Designing a minibinder against a Gordonia COQ10 START domain protein

The target is a coenzyme Q-binding protein COQ10 START domain-containing protein from Gordonia, possibly just one domain of it.

Target sequence: MGQISHENTVNAPIAKVWDYMSEVANLPNWMFGMSEMTPLSDQTRGEGAQFQSRMKVGARVDSVVEITRWVEGKEIDTASVSGFSNKTRWKLTEVDPDTTKISVEIEYNFPGGFAGKAIAKLVEPGVHAAVSASDHKLNNILTAL

The binder has 63 residues and four helices.

Starting binder sequence: ETPEDIFLRAYYMEDEGKSPEEVVKFLKEKLEKLGYKIDFDKLLNAFKKTGNLLWALIFLAFQ

Backbone model:
């Protein structure tokens, strides 16, 4: 089981950040490693909305995720309902009118784990670094809008 | 320099369009200096197949 807790700031007003990030289908544009976040429900916002999440590498890390908490303008939580086990919580906090803090918590569980391999010690720092790299992409998108 | 910092730089290289060979060469130089003994040839092959360094790392670890 892995856990990532991460915070970063973006150079955009909180309403602009919310408008972009609350469109969950935008996730592949900025989240490192993701290829698809496609609606499976007619509802695409708020609790109960479901999406097919696909990564670039194949079905073993694909999942169906559901929005489990929605606080308009502030917070979205998701949890996998099938496939690869993952949960994400992210929150927005206004730092000033042109700057927004994004707080992210990610939990994930690979079946069978990573026991006995030297590379296994690098997974958690590698995943955390990928989240950090995604912040840079997100900031570039938001400042170009 | 921590493994997280090294991977962060590697992901930036990937985003800049550096080849999988260049990215893995960088990782090999930095991680071997920290004492990690991993199969960088397998990492490179996984990176080429997936087009994504993060998933190459995970697949090597998950096998």
């Amino acid at each position: 089981m892995g856990q990532i807790s991460h915070e970063n700031t973006v150079n955009a007003p909180i309403a602009k950040v919310w408008d972009y990030m609350s469109e969950v289908a935008n996730l592949p544009n900025w989240m490192f490693g993701m290829s698809e976040m496609t609606p499976l429900s007619d509802q695409t916002r708020g609790e109960g909305a479901q999406f097919q999440s696909r990564m670039k590498v194949g079905a073993r890390v694909d999942s169906v995720v559901e929005i489990t908490r929605w606080v308009e303008g502030k917070e979205i939580d998701t949890a996998s309902v099938s496939g690869f086990s993952n949960k994400t919580r992210w929150k927005l906090t206004e730092v000033d009118p042109d700057t927004t803090k994004i707080s992210v918590e990610i939990e994930y569980n690979f079946p069978g784990g990573f026991a006995g391999k030297a590379i296994a010690k690098l997974v958690e720092p590698g995943v955390h670094a990928a989240v950090s790299a995604s912040d840079h992409k997100l900031n570039n998108i938001l400042t170009a809008l | 320099e921590t493994p997280e910092d090294i991977f962060l730089r590697a992901y930036y290289m990937e985003d800049e369009g550096k080849s999988p060979e260049e990215v893995v060469k960088f990782l090999k130089e930095k991680l071997e200096k920290l004492g990690y003994k991993i199969d960088f040839d397998k990492l490179l092959n996984a990176f080429k197949k997936t087009g994504n360094l993060l998933w190459a790392l995970i697949f090597l670890a998950f096998q």

The site spans the target's helical stretch from A118 to K137 and nearby loop residues, including F32, G33, M55, V57, R60, V61, F110 and F114. The binder meets it mainly with helices 1 and 4. All structures and binding effects here are model predictions, not experimental findings. Each candidate adds one mutation to the running best and is compared with it.

1. Q: How is binding predicted to shift, if at all, with E4->Y in the binder's helix 1? A: It shifts upward. E4 lies against the target's P125, H128 and A129 and hydrogen bonds to H128. Tyrosine gives up P125 and that bond, keeps touching H128 and A129, and reaches S132, where it forms a new hydrogen bond. Binder F62 also loses target P111. A broad ring with a polar tip seems to suit this stretch, and the candidate becomes the running best.

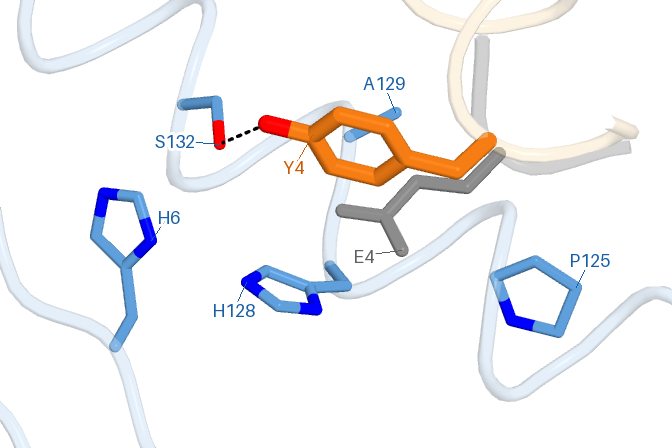
E4->Y beside target P125, H128, A129 and S132, with the old side chain gray, the new one orange and target residues blue. Throughout, dashed lines are the polar contacts of just the one model drawn; the discussion ignores those that don't recur across predictions.

2. Q: What does Y11->F in helix 1 do to the binder's predicted affinity? A: It lowers it sharply. Y11 nestles among the target's F32, G126, A129, A130 and A133 and hydrogen bonds to the G126 backbone. Phenylalanine lacks the hydroxyl and turns up against target A59 and L122 instead, in a different pose. That bond may help fix the binder's orientation.

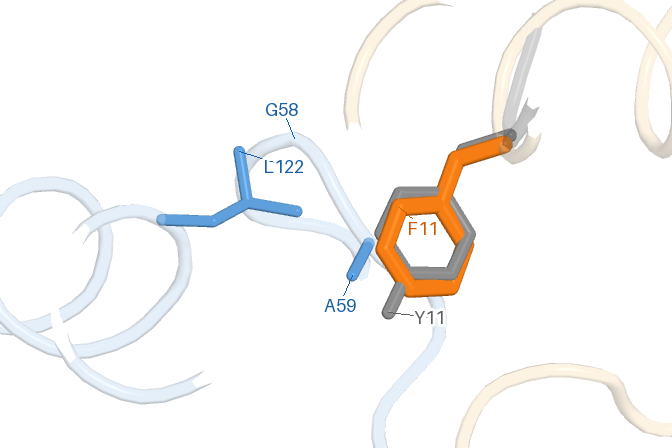
Y11->F with target G58, A59 and L122, the old binder laid onto the new pose.

3. Q: What is the expected affinity change for L43->H in helix 3? A: A large decrease. L43 only grazes the target's I119, yet with histidine the binder cannot be placed reliably. So little contact does not explain the loss. Perhaps leucine supports the binder's own fold, where a polar ring would fit poorly.

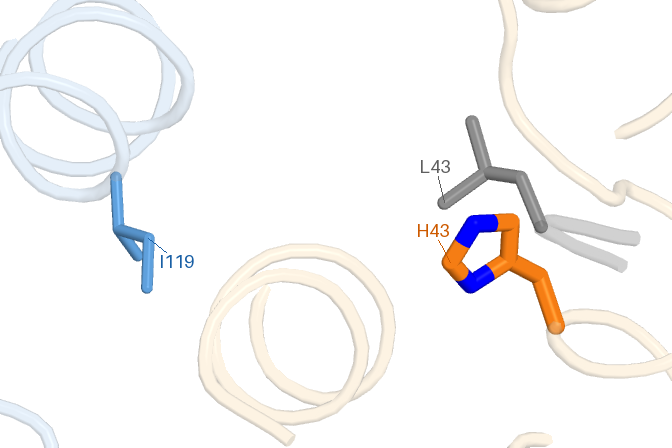
L43->H near target I119.

4. Q: Is L54->K in helix 4 predicted to help or hurt the interaction? A: Hurt, and badly. L54 rests on the target's V127 and A130. Lysine keeps A130, touches G33 and hydrogen bonds to the F32 backbone, but leaves V127. Binder P3, F7 and L31 all lose target L122, while F7 gains P125 and Y36 bonds to the L122 backbone. The new bonds apparently cannot repay putting a charge on a nonpolar patch.

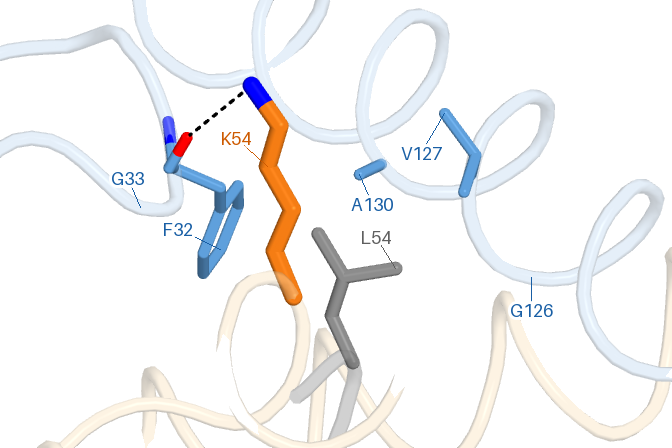
L54->K among target F32, G33, V127 and A130.

5. Q: Which way, if any, does predicted binding move with P3->M, early in helix 1? A: It moves downward. Methionine touches the target's L122 and P125 just as proline does, but binder L31 loses target L122 and binder L57 loses target G126. Rigid proline often suits the start of a helix, and a longer, flexible chain may unsettle the packing nearby.

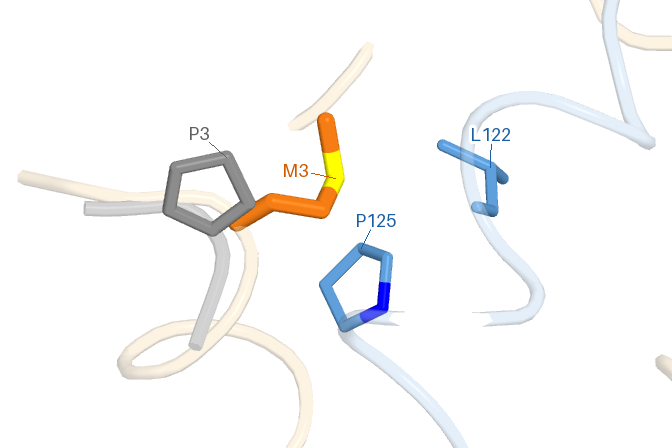
P3->M against target L122 and P125.

6. Q: What does F62->H in helix 4 do to modelled affinity? A: It lowers it greatly. In the running best, F62 contacts the target's F110, F114 and V123. Histidine keeps both aromatic neighbours and hydrogen bonds to the G113 backbone, but loses V123. Binder P3 and F7 again slip off target L122. A polar ring is probably a poor match for these greasy surroundings.

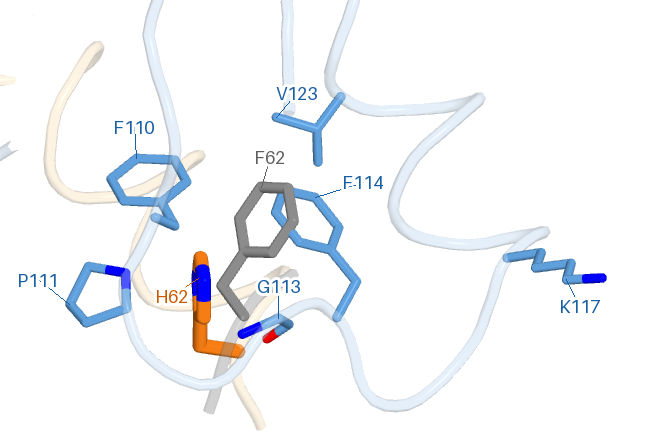
F62->H with target F110, G113, F114 and V123.

7. Q: What affinity change is expected for F59->T in helix 4? A: A steep decrease. F59 covers the target's V57 and V61, whereas threonine scarcely reaches V57. Binder F62 picks up V61, but the contacts around target L122 rearrange as they do with L54->K. Threonine is likely too small and polar to cover the valines, and it is less comfortable in a helix.

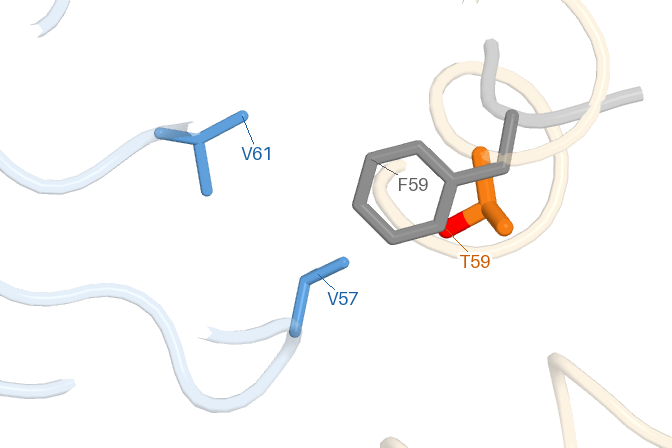
F59->T beside target V57 and V61.

8. Q: Would Y11->G in helix 1 be expected to help or hurt? A: It would hurt considerably. Glycine removes both the ring that lies between the target's F32 and its helix and the hydroxyl that bonds to G126. No dependable binding arrangement emerges. Besides emptying that space, glycine may loosen the binder's helix.

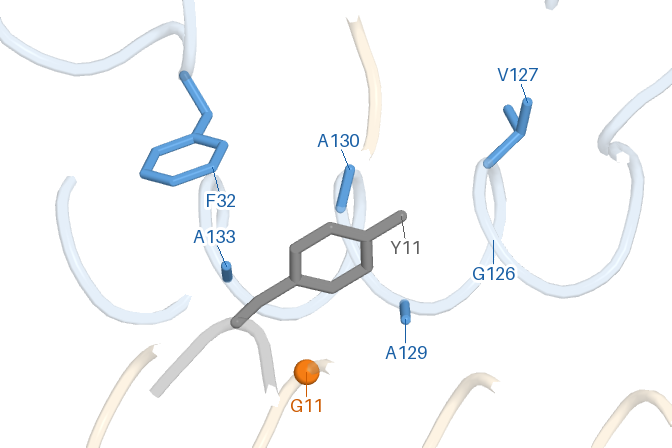
Y11->G with target F32, G126, A129, A130 and A133.

9. Q: Does computed binding shift with L8->F in helix 1? A: It shifts far downward. L8 sits on the target's S132 and A133, and phenylalanine keeps both while adding H136. Elsewhere, binder D15 gains target F32 and binder I38 loses target L122. These changes do not readily explain so large a drop, though the bulkier ring may hinder close seating of the helices.

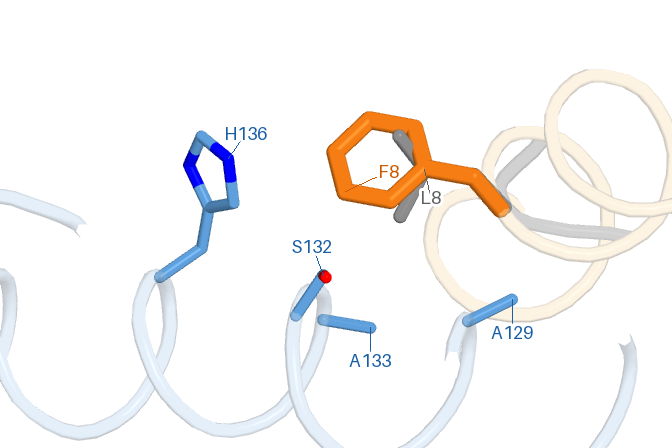
L8->F beside target S132, A133 and H136.

10. Q: What is W55->L in helix 4 predicted to do to affinity? A: Nothing meaningful; affinity holds about steady. W55 touches the target's G33, M55, V57, V61 and F110 and hydrogen bonds to the G33 backbone. Leucine retains only the packing against G33, M55 and V57, while binder F62 gains target V61 and P111, which may compensate. The tryptophan's bond appears dispensable, but with no gain the running best keeps W55.

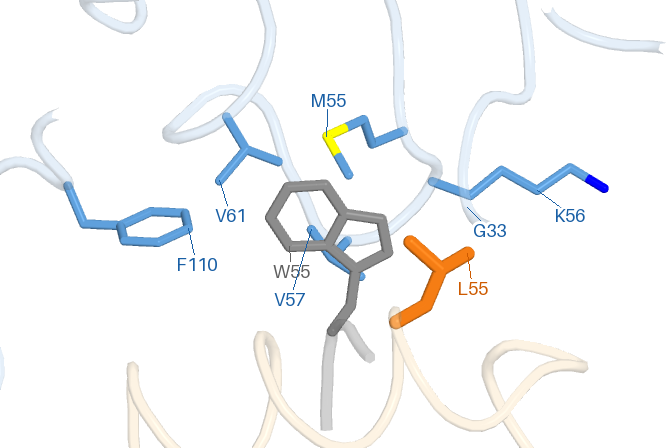
W55->L among target G33, M55, V57, V61 and F110.

11. Q: What is the expected affinity change for L60->M in helix 4? A: A large decrease. L60 presses against the target's I119, which methionine merely brushes. Binder P3, F7 and L31 lose target L122 in the same rearrangement seen earlier. Both side chains are hydrophobic, so leucine's branched shape is probably what matters.

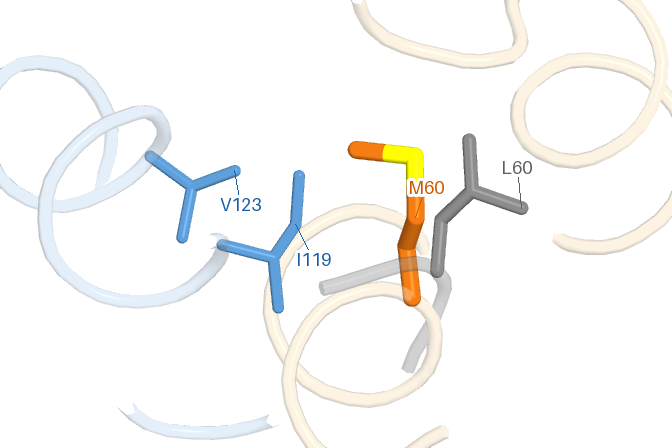
L60->M near target I119 and V123.

12. Q: In the predictions, does Y11->Q in helix 1 help or hurt? A: It hurts severely. Glutamine can form hydrogen bonds, but it is shorter than tyrosine and has no ring to lay against the target's F32, A129 and A130. The binder's placement becomes uncertain, suggesting that a polar group alone cannot replace the tyrosine.

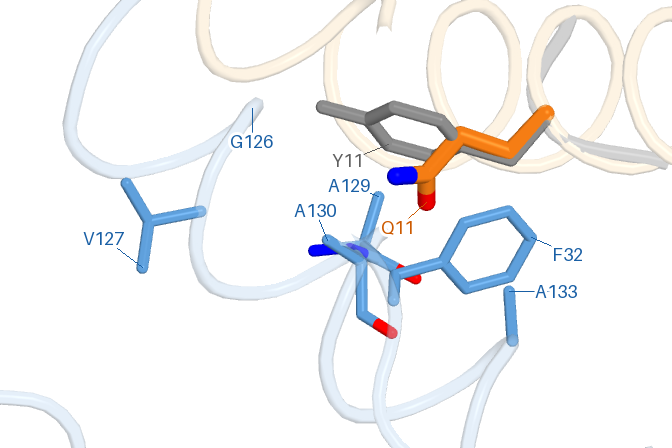
Y11->Q with target F32, G126, A129 and A130, the variant laid onto the earlier design's pose.

13. Q: How does predicted binding respond to L54->E in helix 4? A: It falls a long way. A carboxylate replaces the leucine that covers the target's V127 and A130, and no trustworthy pose is found. Since lysine also fares poorly, this patch seems to disfavor charge of either sign, presumably because charged groups are costly to shield from water.

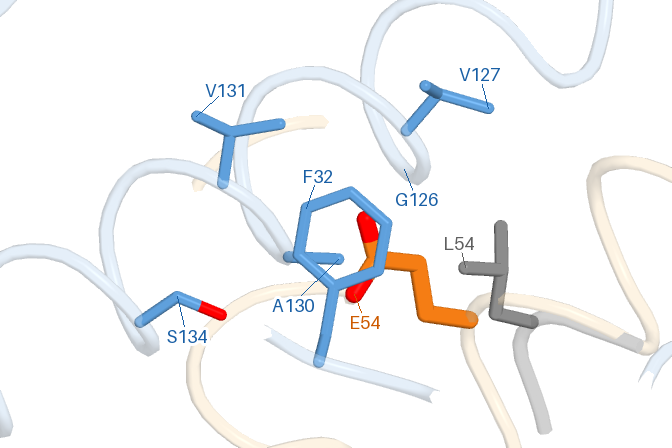
L54->E near target F32, V127 and A130.

14. Q: What does Y4->I in helix 1 do to computed affinity? A: It lowers it. Isoleucine touches the target's P125, H128 and A129, as the original glutamate does, but lacks tyrosine's contact and hydrogen bond with S132. Binder P3 also loses target L122, and binder L57 loses target G126. Reaching S132, more than hydrophobicity alone, may be tyrosine's advantage.

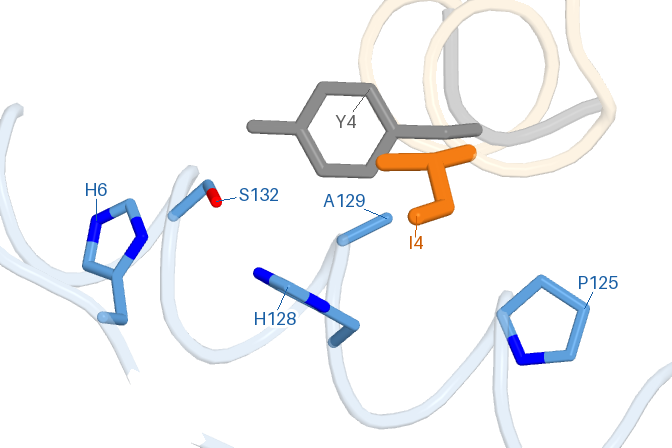
Y4->I with target P125, H128, A129 and S132.

15. Q: What change in affinity is expected for F62->M in helix 4? A: An increase. Methionine keeps phenylalanine's contacts with the target's F110 and F114, gives up V123, and adds R60 and P111. Its flexible, nonpolar chain may follow the contours of these loops better than a rigid ring. Losing V123 is evidently tolerable, so that alone is unlikely to explain the histidine result. This candidate, carrying Y4 and M62, becomes the running best.

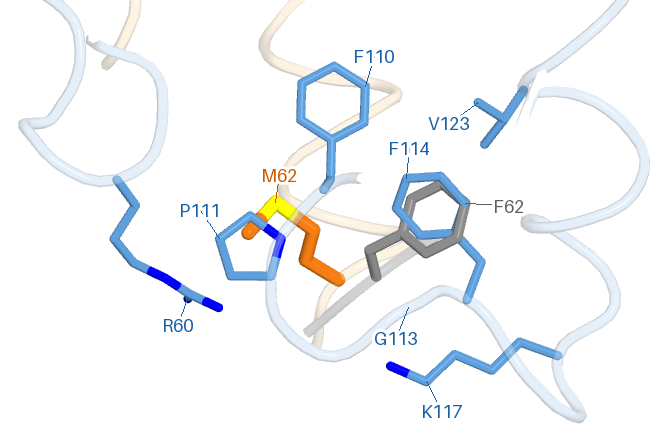
F62->M among target R60, F110, P111, F114 and V123.

16. Q: Would Y11->V in helix 1 help or hurt the modelled interaction? A: Hurt, by a wide margin. Y11 now contacts the target's F32, G126, A129 and A130 and still bonds to the G126 backbone. Short, nonpolar valine cannot make that bond, and the model finds no convincing placement. Together, the substitutions here suggest that both ring and hydroxyl are needed.

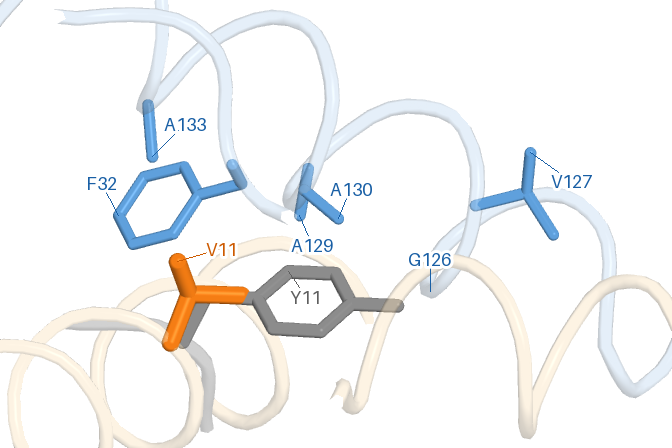
Y11->V with target F32, G126, A129 and A130.

17. Q: How is binding predicted to shift with M62->Y in helix 4? A: It shifts strongly downward. Tyrosine keeps the target's F110 and gains A120, but loses R60, P111 and F114. Binder P3 and F7 lose target L122, and binder Y4 no longer rests on target S132. As with histidine, a rigid ring bearing a polar group seems ill suited here.

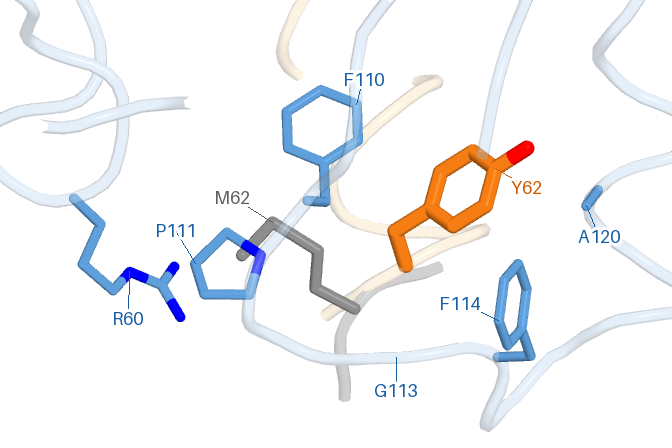
M62->Y among target R60, F110, P111, F114 and A120.

The best design overall carries E4->Y and F62->M. It is predicted to bind far better than the starting binder, and its interface is modelled with confidence.

Final binder sequence: ETPYDIFLRAYYMEDEGKSPEEVVKFLKEKLEKLGYKIDFDKLLNAFKKTGNLLWALIFLAMQ

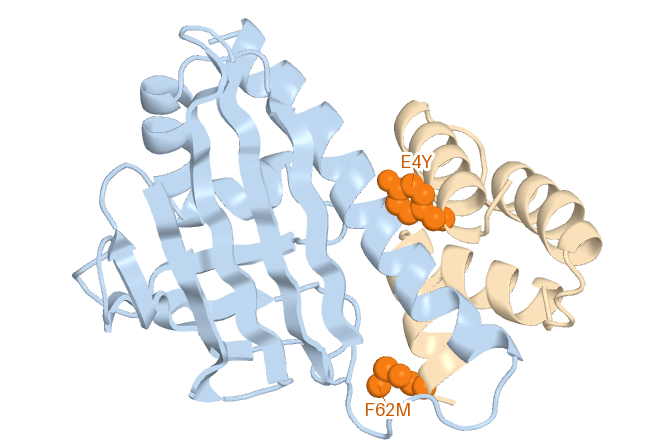
The whole final complex, with the target pale blue, the binder pale orange and the side chains that differ from the start as orange spheres.

What does this target want from a binder? Along the target's helix, the predictions favor tyrosine at binder position 11, with its ring by F32 and its hydroxyl at the G126 backbone, and tyrosine at position 4, reaching S132. They prefer proline at 3 and leucine at 8 to the larger replacements tried, and leucine at 54 and 60 to cover the target's V127, A130 and I119.

Facing the target's loops, they favor phenylalanine at binder position 59 over V57 and V61, and flexible, nonpolar methionine at 62 against F110, P111 and F114. Position 55 accepts tryptophan or leucine. Binder L43 is worth keeping despite its slight contact.

The predictions disfavor charge at binder position 54, polar rings at 43 and 62, a small polar residue at 59, and every replacement tried at 11. Several weaker candidates also pull binder P3 and F7 off target L122, so that packing seems worth preserving, even when a new hydrogen bond is on offer.